Q: Which surface of high-potential iron-sulfur protein does this nanobody cover?
Target sequence: MNRRHIILQTAGAVALALGGHHAASAAGVKLEESDPTAVSLGYREDTRKVDDKKYPKHAASQNCGGCQLFQGTPQAATAGCPLFAGKQVANGGWCSAWVKKA
Starting nanobody: QVQLQESGGGLVQAGGSLRLSCAVSGSISSILLTGWYRQAPGKQREFVASITGPGATRYRDSVKGRFTISRDNAKNTVYLQMNSLKPEDTAVYYCNAFVLIRRGGERILDYWGQGTQVTVSS

Predicted starting complex, target first:
């Protein structure tokens, strides 16, 4: 019985039993460019593909890895972004809310 | 300083409607994202709805079709129209906003309001 409560309290480790099936994938949910919030904010996984006519403030030197809101180390390939409910954004990506990390 | 002020809460019978307002005041350059969250006693704060600066909306599944988030950019005010209210909607409702500040360099800051009580009687 104690192991059941421990397993339930470590339900973040539900991944233990159902591991690679869905908890690990759900925990690192990727932001898709087609996501309506991503479209609204002009998110691209590759900053070099941003439409400069639509987003004239954009420069190719700007990327999520250098953004104030990137929730990972600057070298992390992906990290959460709070504007997208913590979904994973690509380090080399960009959106119209980009602000240089201090 | 930036402040968020919620209003529009109250007591309403099940099936009724309320409209919440969140007014953003202070020195800001733009609002990037505004959202509504709620917290019932003894429970964790949960997402209700959000709207991006350009106007894209997102809803918690349990409120889709009953709640509508909208914005008046001229007033820096976000609204949550709550229809077909149920007792399980009873909570303190909090406004949250991510804002861009350009004084002293560009920064994104997030702010929370104090909350407004919504009580739905059966």
């Amino acid at each position: 019985m104690n192991r059941r409560h421990i397993i339930l309290q470590t339900a973040g480790a539900v991944a233990l039993a159902l591991g690679g099936h869905h908890a690990a994938s759900a925990a690192g949910v990727k932001l898709e460019e087609s996501d309506p919030t991503a479209v609204s904010l002009g998110y691209r996984e590759d900053t070099r593909k941003v439409d400069d006519k639509k987003y004239p403030k954009h420069a190719a030197s700007q990327n999520c890895g250098g953004c104030q809101l990137f929730q990972g180390t600057p070298q992390a390939a992906t990290a959460g972004c709070p504007l997208f409910a913590g979904k994973q954004v690509a380090n080399g990506g960009w959106c119209s809310a980009w602000v240089k990390k201090a | 300083q930036v402040q968020l002020q919620e209003s529009g809460g109250g007591l309403v019978q099940a099936g009724g409607s309320l409209r919440l307002s969140c007014a953003v005041s202070g020195s800001i350059s733009s609002i990037l994202l505004t959202g509504w969250y709620r917290q019932a006693p003894g429970k964790q704060r949960e997402f209700v709805a959000s709207i991006t600066g350009p106007g894209a909306t997102r809803y918690r599944d349990s409120v889709k079709g009953r709640f509508t988030i909208s914005r008046d950019n001229a007033k820096n005010t976000v609204y949550l129209q709550m229809n077909s209210l149920k007792p399980e909607d009873t909570a303190v409702y909090y406004c949250n906003a991510f804002v861009l500040i350009r004084r002293g360099g560009e920064r994104i800051l997030d702010y929370w309001g104090q909350g407004t009580q919504v009580t739905v009687s059966s």

A: It spans a helical stretch of the target, around T37, S40 and L41, and a largely hydrophobic loop surface that includes L69, P82, L83, A97 and V99. The nanobody's CDR2 faces the helix, while CDR1 and CDR3 lie against the loops. Numbering runs sequentially along each chain, with no antibody scheme. All structures and binding effects here are computed, and none is measured.

Q: Should the CDR1 pair L32D+L33H be avoided?

A: Yes, predicted binding drops sharply. The binder's L32 rests on target A97, and its L33 on target L83. With aspartate and histidine there, the mutant has no reliable pose. Bringing a charge and a polar ring onto a greasy surface is probably costly, though the swaps can't be judged separately. The starting sequence remains the working design.

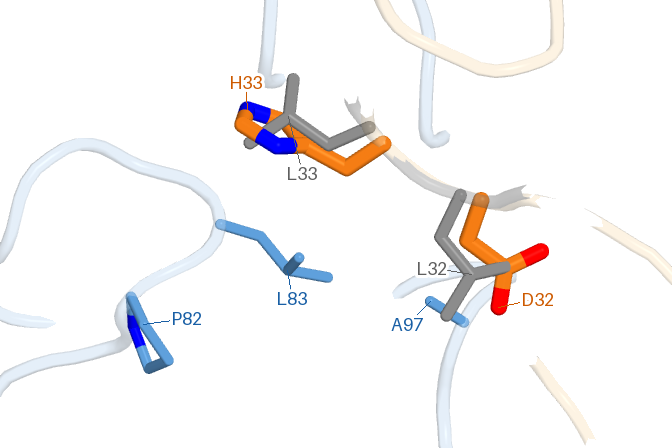
L32D+L33H near target P82, L83 and A97, with old side chains gray, new ones orange and target residues blue. Only one of the repeated predictions is pictured each time, with dashes for its possible hydrogen bonds; only those that persist from model to model count as bonds in the text.

Q: I'd welcome your opinion on whether L33H+E106Q pushes affinity up or down.

A: Far down, by prediction. H33 still lies against target L83, but in CDR3, Q106 only grazes target V99, where E106 sat snugly, and the binder shifts. Histidine may be a poor substitute for leucine on a nonpolar partner, or the loosening at V99 may matter. Neither swap is kept.

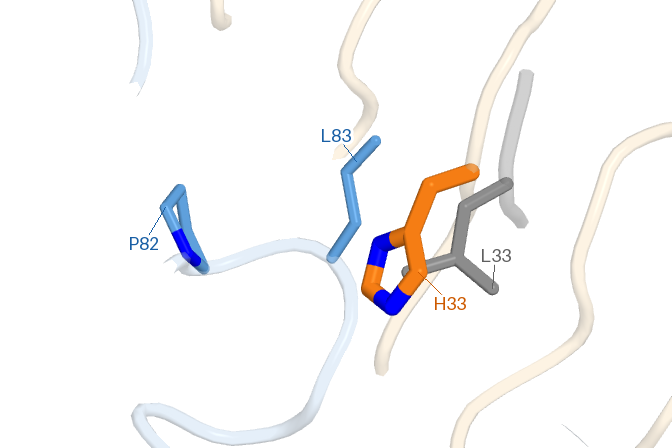
L33H beside target P82 and L83.

Q: What does A56S, in CDR2, do to affinity for the target?

A: Nothing meaningful; predicted affinity holds steady. Alanine just brushes target P36, T37 and S40, while serine hydrogen-bonds to the backbone of P36. That bond may only repay the cost of taking the hydroxyl away from water. The working design keeps alanine.

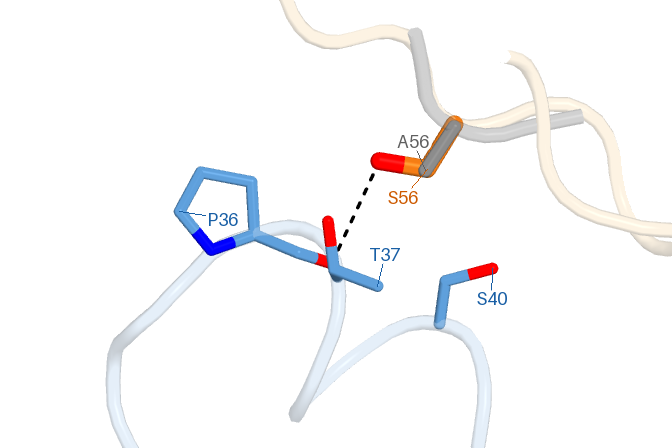
A56S next to target P36, T37 and S40.

Q: Predict the consequence of I108H, in CDR3, for target engagement.

A: Probably much weaker engagement. I108 nestles against target L69 and V99, and its backbone hydrogen-bonds to target Q68. Histidine preserves all that, adding contact with target A97 and a hydrogen bond to its backbone, but the pose moves. The contacts alone don't explain the loss; a flat, polar ring may fit less well than a branched hydrocarbon.

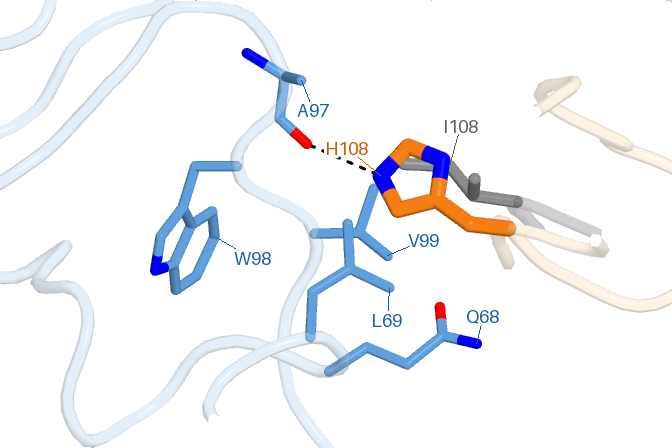
I108H among target Q68, L69, A97, W98 and V99, with the old binder overlaid on the new pose.

Q: Can the I108F mutant out-bind the working design?

A: No, it is predicted to fall far short. Phenylalanine retains the backbone bond to target Q68 and the contact with L69, but trades V99 for L83 as the binder shifts. Since a nonpolar ring also does badly, shape seems to matter here as well as hydrophobicity. I108 stays.

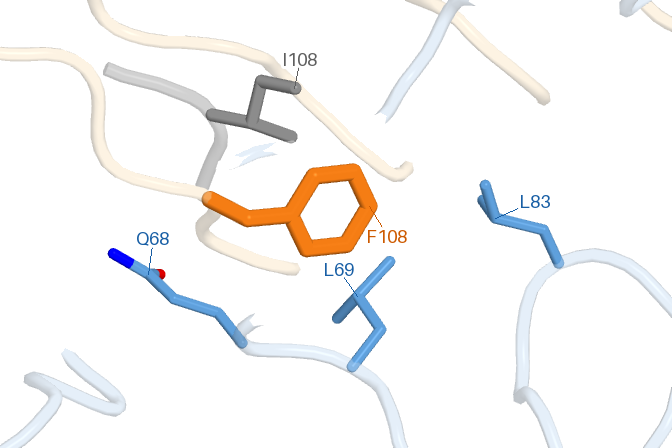
I108F with target Q68, L69 and L83, the old binder superimposed on the new pose.

Q: Does the binder bind better with P54V+F98M?

A: No, worse in the prediction. In CDR2, P54 skims target S40 and L41, whereas valine skims only S40. In CDR3, methionine keeps F98's contacts with target P82 and L83 and also reaches L69. The pose adjusts, bringing binder F47 onto target A85 and taking binder T52 off target L41. Losing the rigidity of proline or of the aromatic ring could be responsible, and both swaps are dropped.

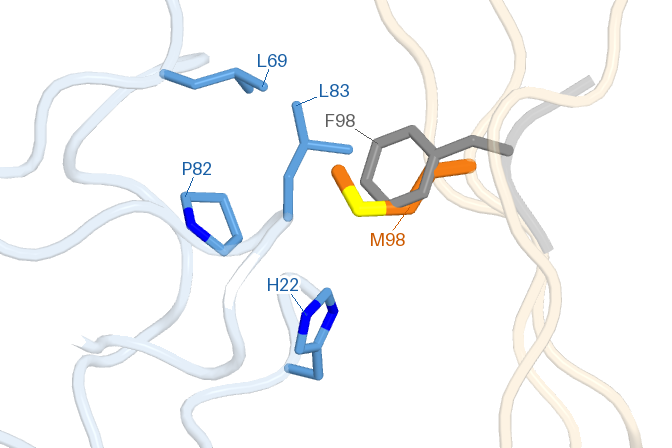
F98M near target L69, P82 and L83, with the old binder overlaid on the new pose.

Q: Should F98V be avoided?

A: Yes, modelled binding falls steeply, and no dependable pose emerges. Phenylalanine lays a broad face over target P82 and L83. Valine is hydrophobic too, but is probably too short to cover them.

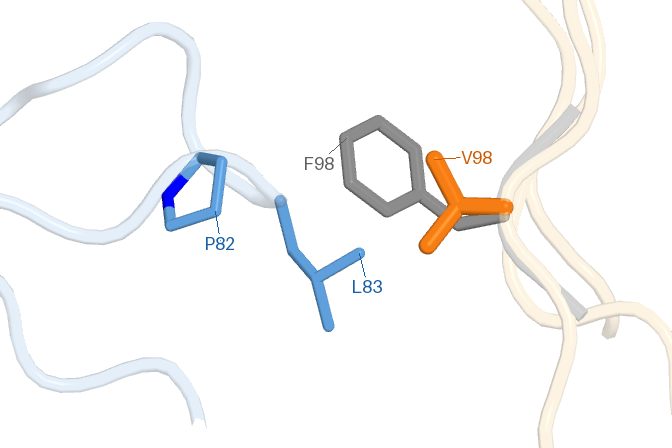
F98V beside target P82 and L83, with the mutant placed on the earlier design's pose.

Q: Would you expect F98Y+D110Q, both in CDR3, to push affinity up or down?

A: Up, according to the prediction. Tyrosine sits on target P82 and L83 as phenylalanine did, preserving the aromatic surface while adding a hydroxyl. Binder position 110 loses its negative charge but has no consistent target contact before or after. The pose shifts, yet these contacts don't account for the gain, and neither swap can take the credit alone. Both enter the working design.

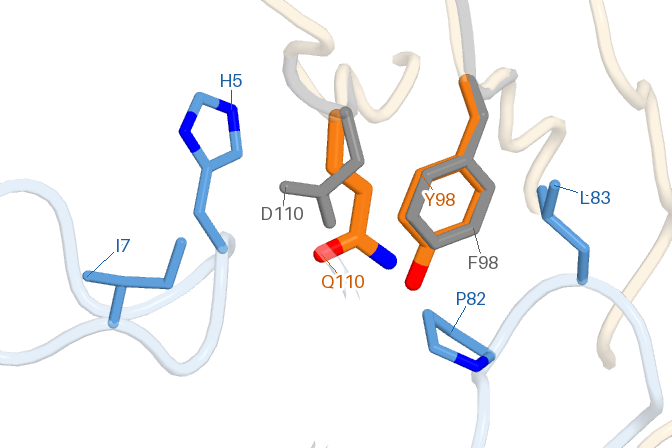
F98Y+D110Q with target H5, I7, P82 and L83, the old binder superimposed on the new pose.

Q: What does Y98R do to affinity?

A: It lowers predicted affinity greatly. Tyrosine's fit on target P82 and L83 gives way to a complex with no well-defined pose. Arginine has length, but its flexible, charged side chain is presumably ill-suited to this nonpolar spot. Y98 stays.

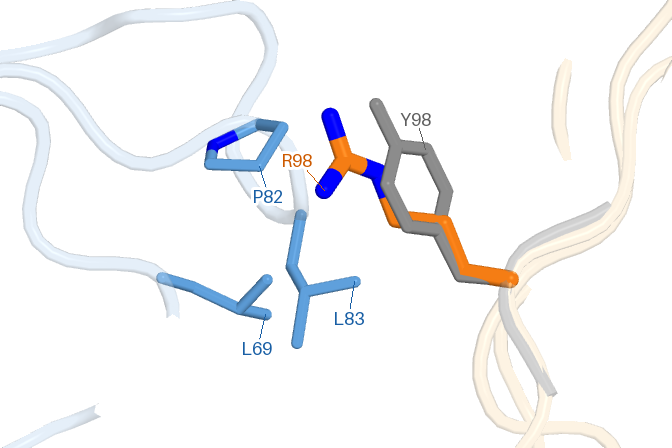
Y98R near target L69, P82 and L83, with the mutant placed on the earlier design's pose.

Q: What consequence do you predict for target engagement with A56W?

A: Probably far weaker engagement. Where alanine lightly touches the target helix, tryptophan presses on P36 and T37, and the binder adopts a different pose. The large ring seems to find room only by displacing the binder, so it is not kept.

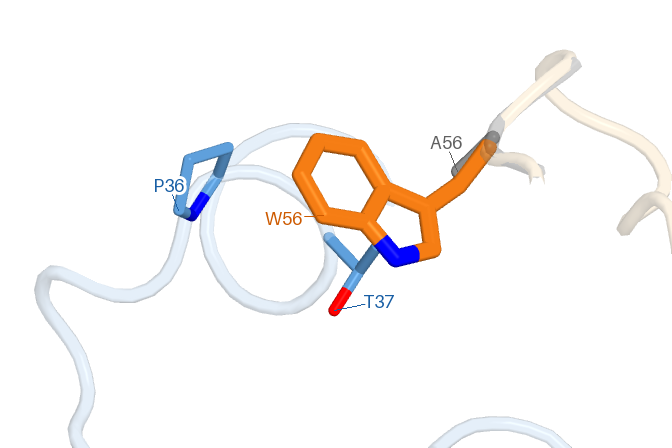
A56W against target P36 and T37, with the old binder overlaid on the new pose.

Q: Can the L109Y mutant, altered in CDR3, out-bind the working design?

A: Yes, it is predicted to. Neither leucine nor tyrosine makes a lasting target contact here, so direct contacts offer no explanation. The pose does shift, and tyrosine might influence how the loop presents neighbouring I108, but that is conjecture. L109Y joins F98Y+D110Q in the working design.

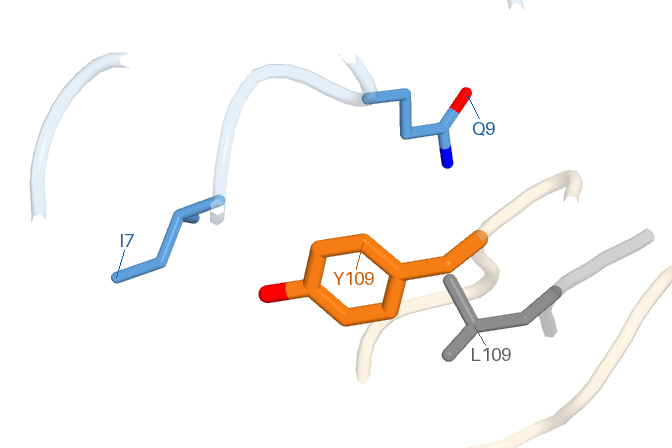
L109Y shown with target I7 and Q9.

Q: Does the binder bind better with L32V+L33Y?

A: No, it is expected to bind much worse. L32 lies on target A97, but the shorter valine meets target L83 instead. Y33 contacts L83 as leucine did, and the binder moves. Shrinking one side chain while enlarging its neighbour may spoil the fit of CDR1, though either could be the main cause. Both leucines stay.

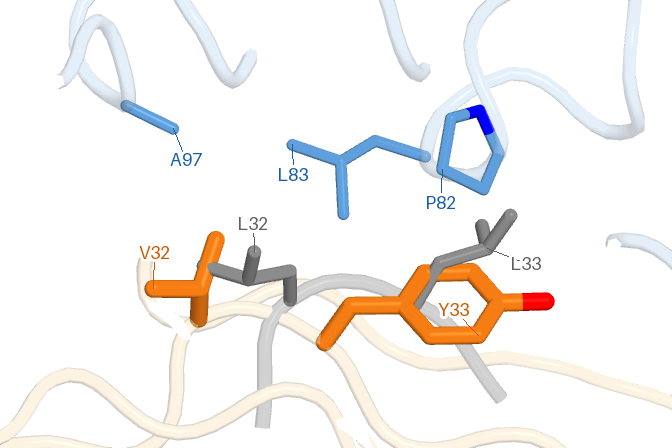
L32V+L33Y near target P82, L83 and A97.

Q: Should G55N+A56N be avoided?

A: Yes, computed binding drops a long way. Binder G55 brushes target S40, while N55 has no stable contact. N56 goes beyond alanine's light touch, leaning on target T37 and hydrogen-bonding to S40. As the pose shifts, binder Y98 reaches target L69, but binder T52 loses its hydrogen bond to S40, and both T52 and P54 come off target L41. The larger side chains seem to unseat CDR2, so the pair is dropped.

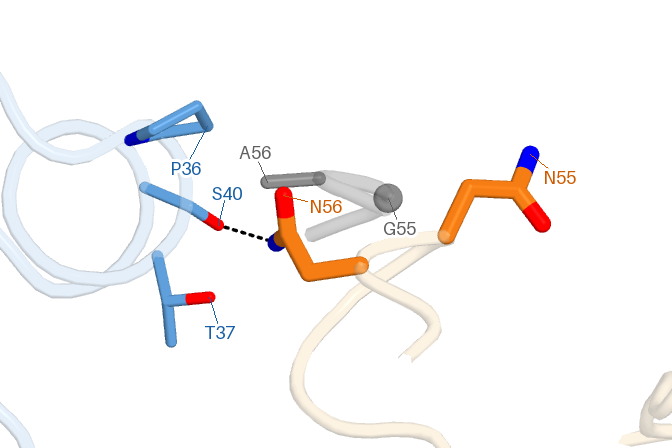
G55N+A56N beside target P36, T37 and S40.

Q: In your opinion, does A56G push affinity up or down?

A: Neither direction, the prediction suggests. Glycine grazes target P36, T37 and S40 just as alanine does. With a shift in pose, binder P54 settles on target S40, and binder R58 forms a salt bridge with target D35 and a hydrogen bond to T37, for no net benefit. Alanine's methyl appears dispensable, but the working design is unchanged.

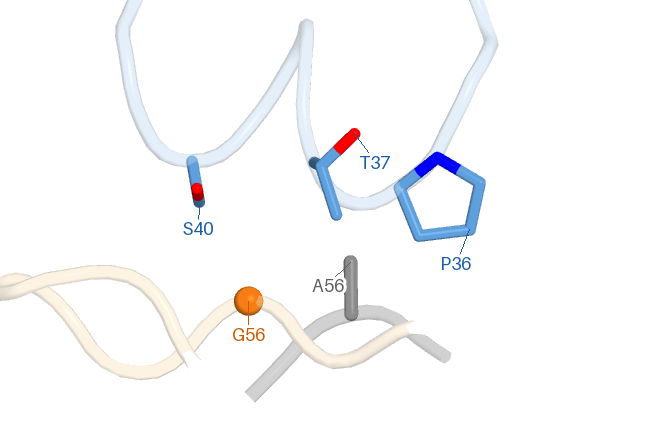
A56G next to target P36, T37 and S40.

Q: What does Y98R+E106K do to affinity?

A: It lowers it heavily in the prediction. The working design has Y98 on target P82 and L83 and E106 on target V99, whereas the mutant has no trustworthy pose. Y98R does this by itself, so the result says little about reversing the charge at 106. Neither swap is carried forward.

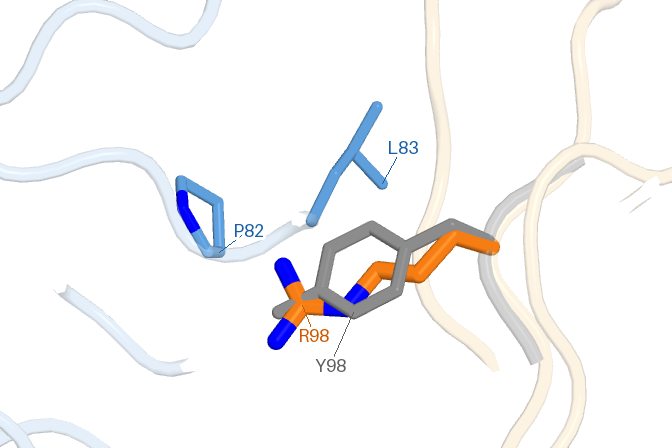
Y98R beside target P82 and L83, with the mutant placed on the earlier design's pose.

Q: Predict how P54H affects target engagement.

A: Probably weaker engagement. In the working design P54 rests against target L41, while histidine merely brushes S40. The binder shifts, and its R58 pairs with target D35 but also approaches the positively charged target K87. Proline's compact, nonpolar ring probably suits L41 better and may brace the loop, so it stays.

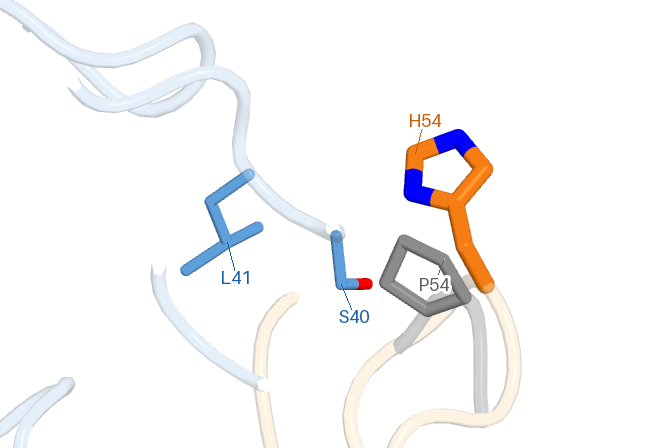
P54H near target S40 and L41.

Q: Which design comes out best overall?

A: The one carrying F98Y+L109Y+D110Q, which has a confidently modelled interface and is predicted to bind far better than the start.
Final sequence: QVQLQESGGGLVQAGGSLRLSCAVSGSISSILLTGWYRQAPGKQREFVASITGPGATRYRDSVKGRFTISRDNAKNTVYLQMNSLKPEDTAVYYCNAYVLIRRGGERIYQYWGQGTQVTVSS

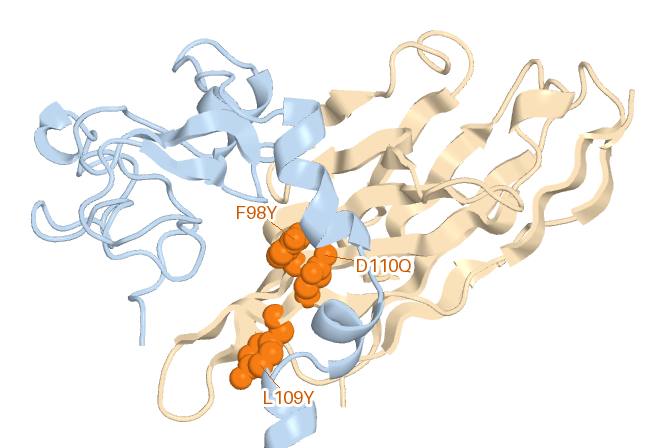
The whole final complex, with the target pale blue, the binder pale orange and side chains that differ from the start as orange spheres.

Q: What does this target want from a binder?

A: On the target's loops, the predictions favor well-fitted hydrophobic surfaces. Binder position 98 does best with an aromatic ring over target P82 and L83. Position 108 prefers isoleucine against target L69 and V99, with its backbone bonded to Q68. Binder L32 and L33 cover target A97 and L83, and E106 lies on V99, although the evidence for keeping these comes only from paired swaps.

At the target's helix, they favor a compact CDR2, with T52 against T37 and L41 and hydrogen-bonded to S40, proline at 54 on L41, and glycine, alanine or serine at 56. Binder Y109 is also favored, and Q110 in company with Y98, though neither holds a steady target contact.

They argue against valine or arginine at 98, histidine or phenylalanine at 108, histidine at 54 and bulk at 56. A new hydrogen bond or salt bridge is no assurance of better predicted binding here, especially when existing contacts are disturbed.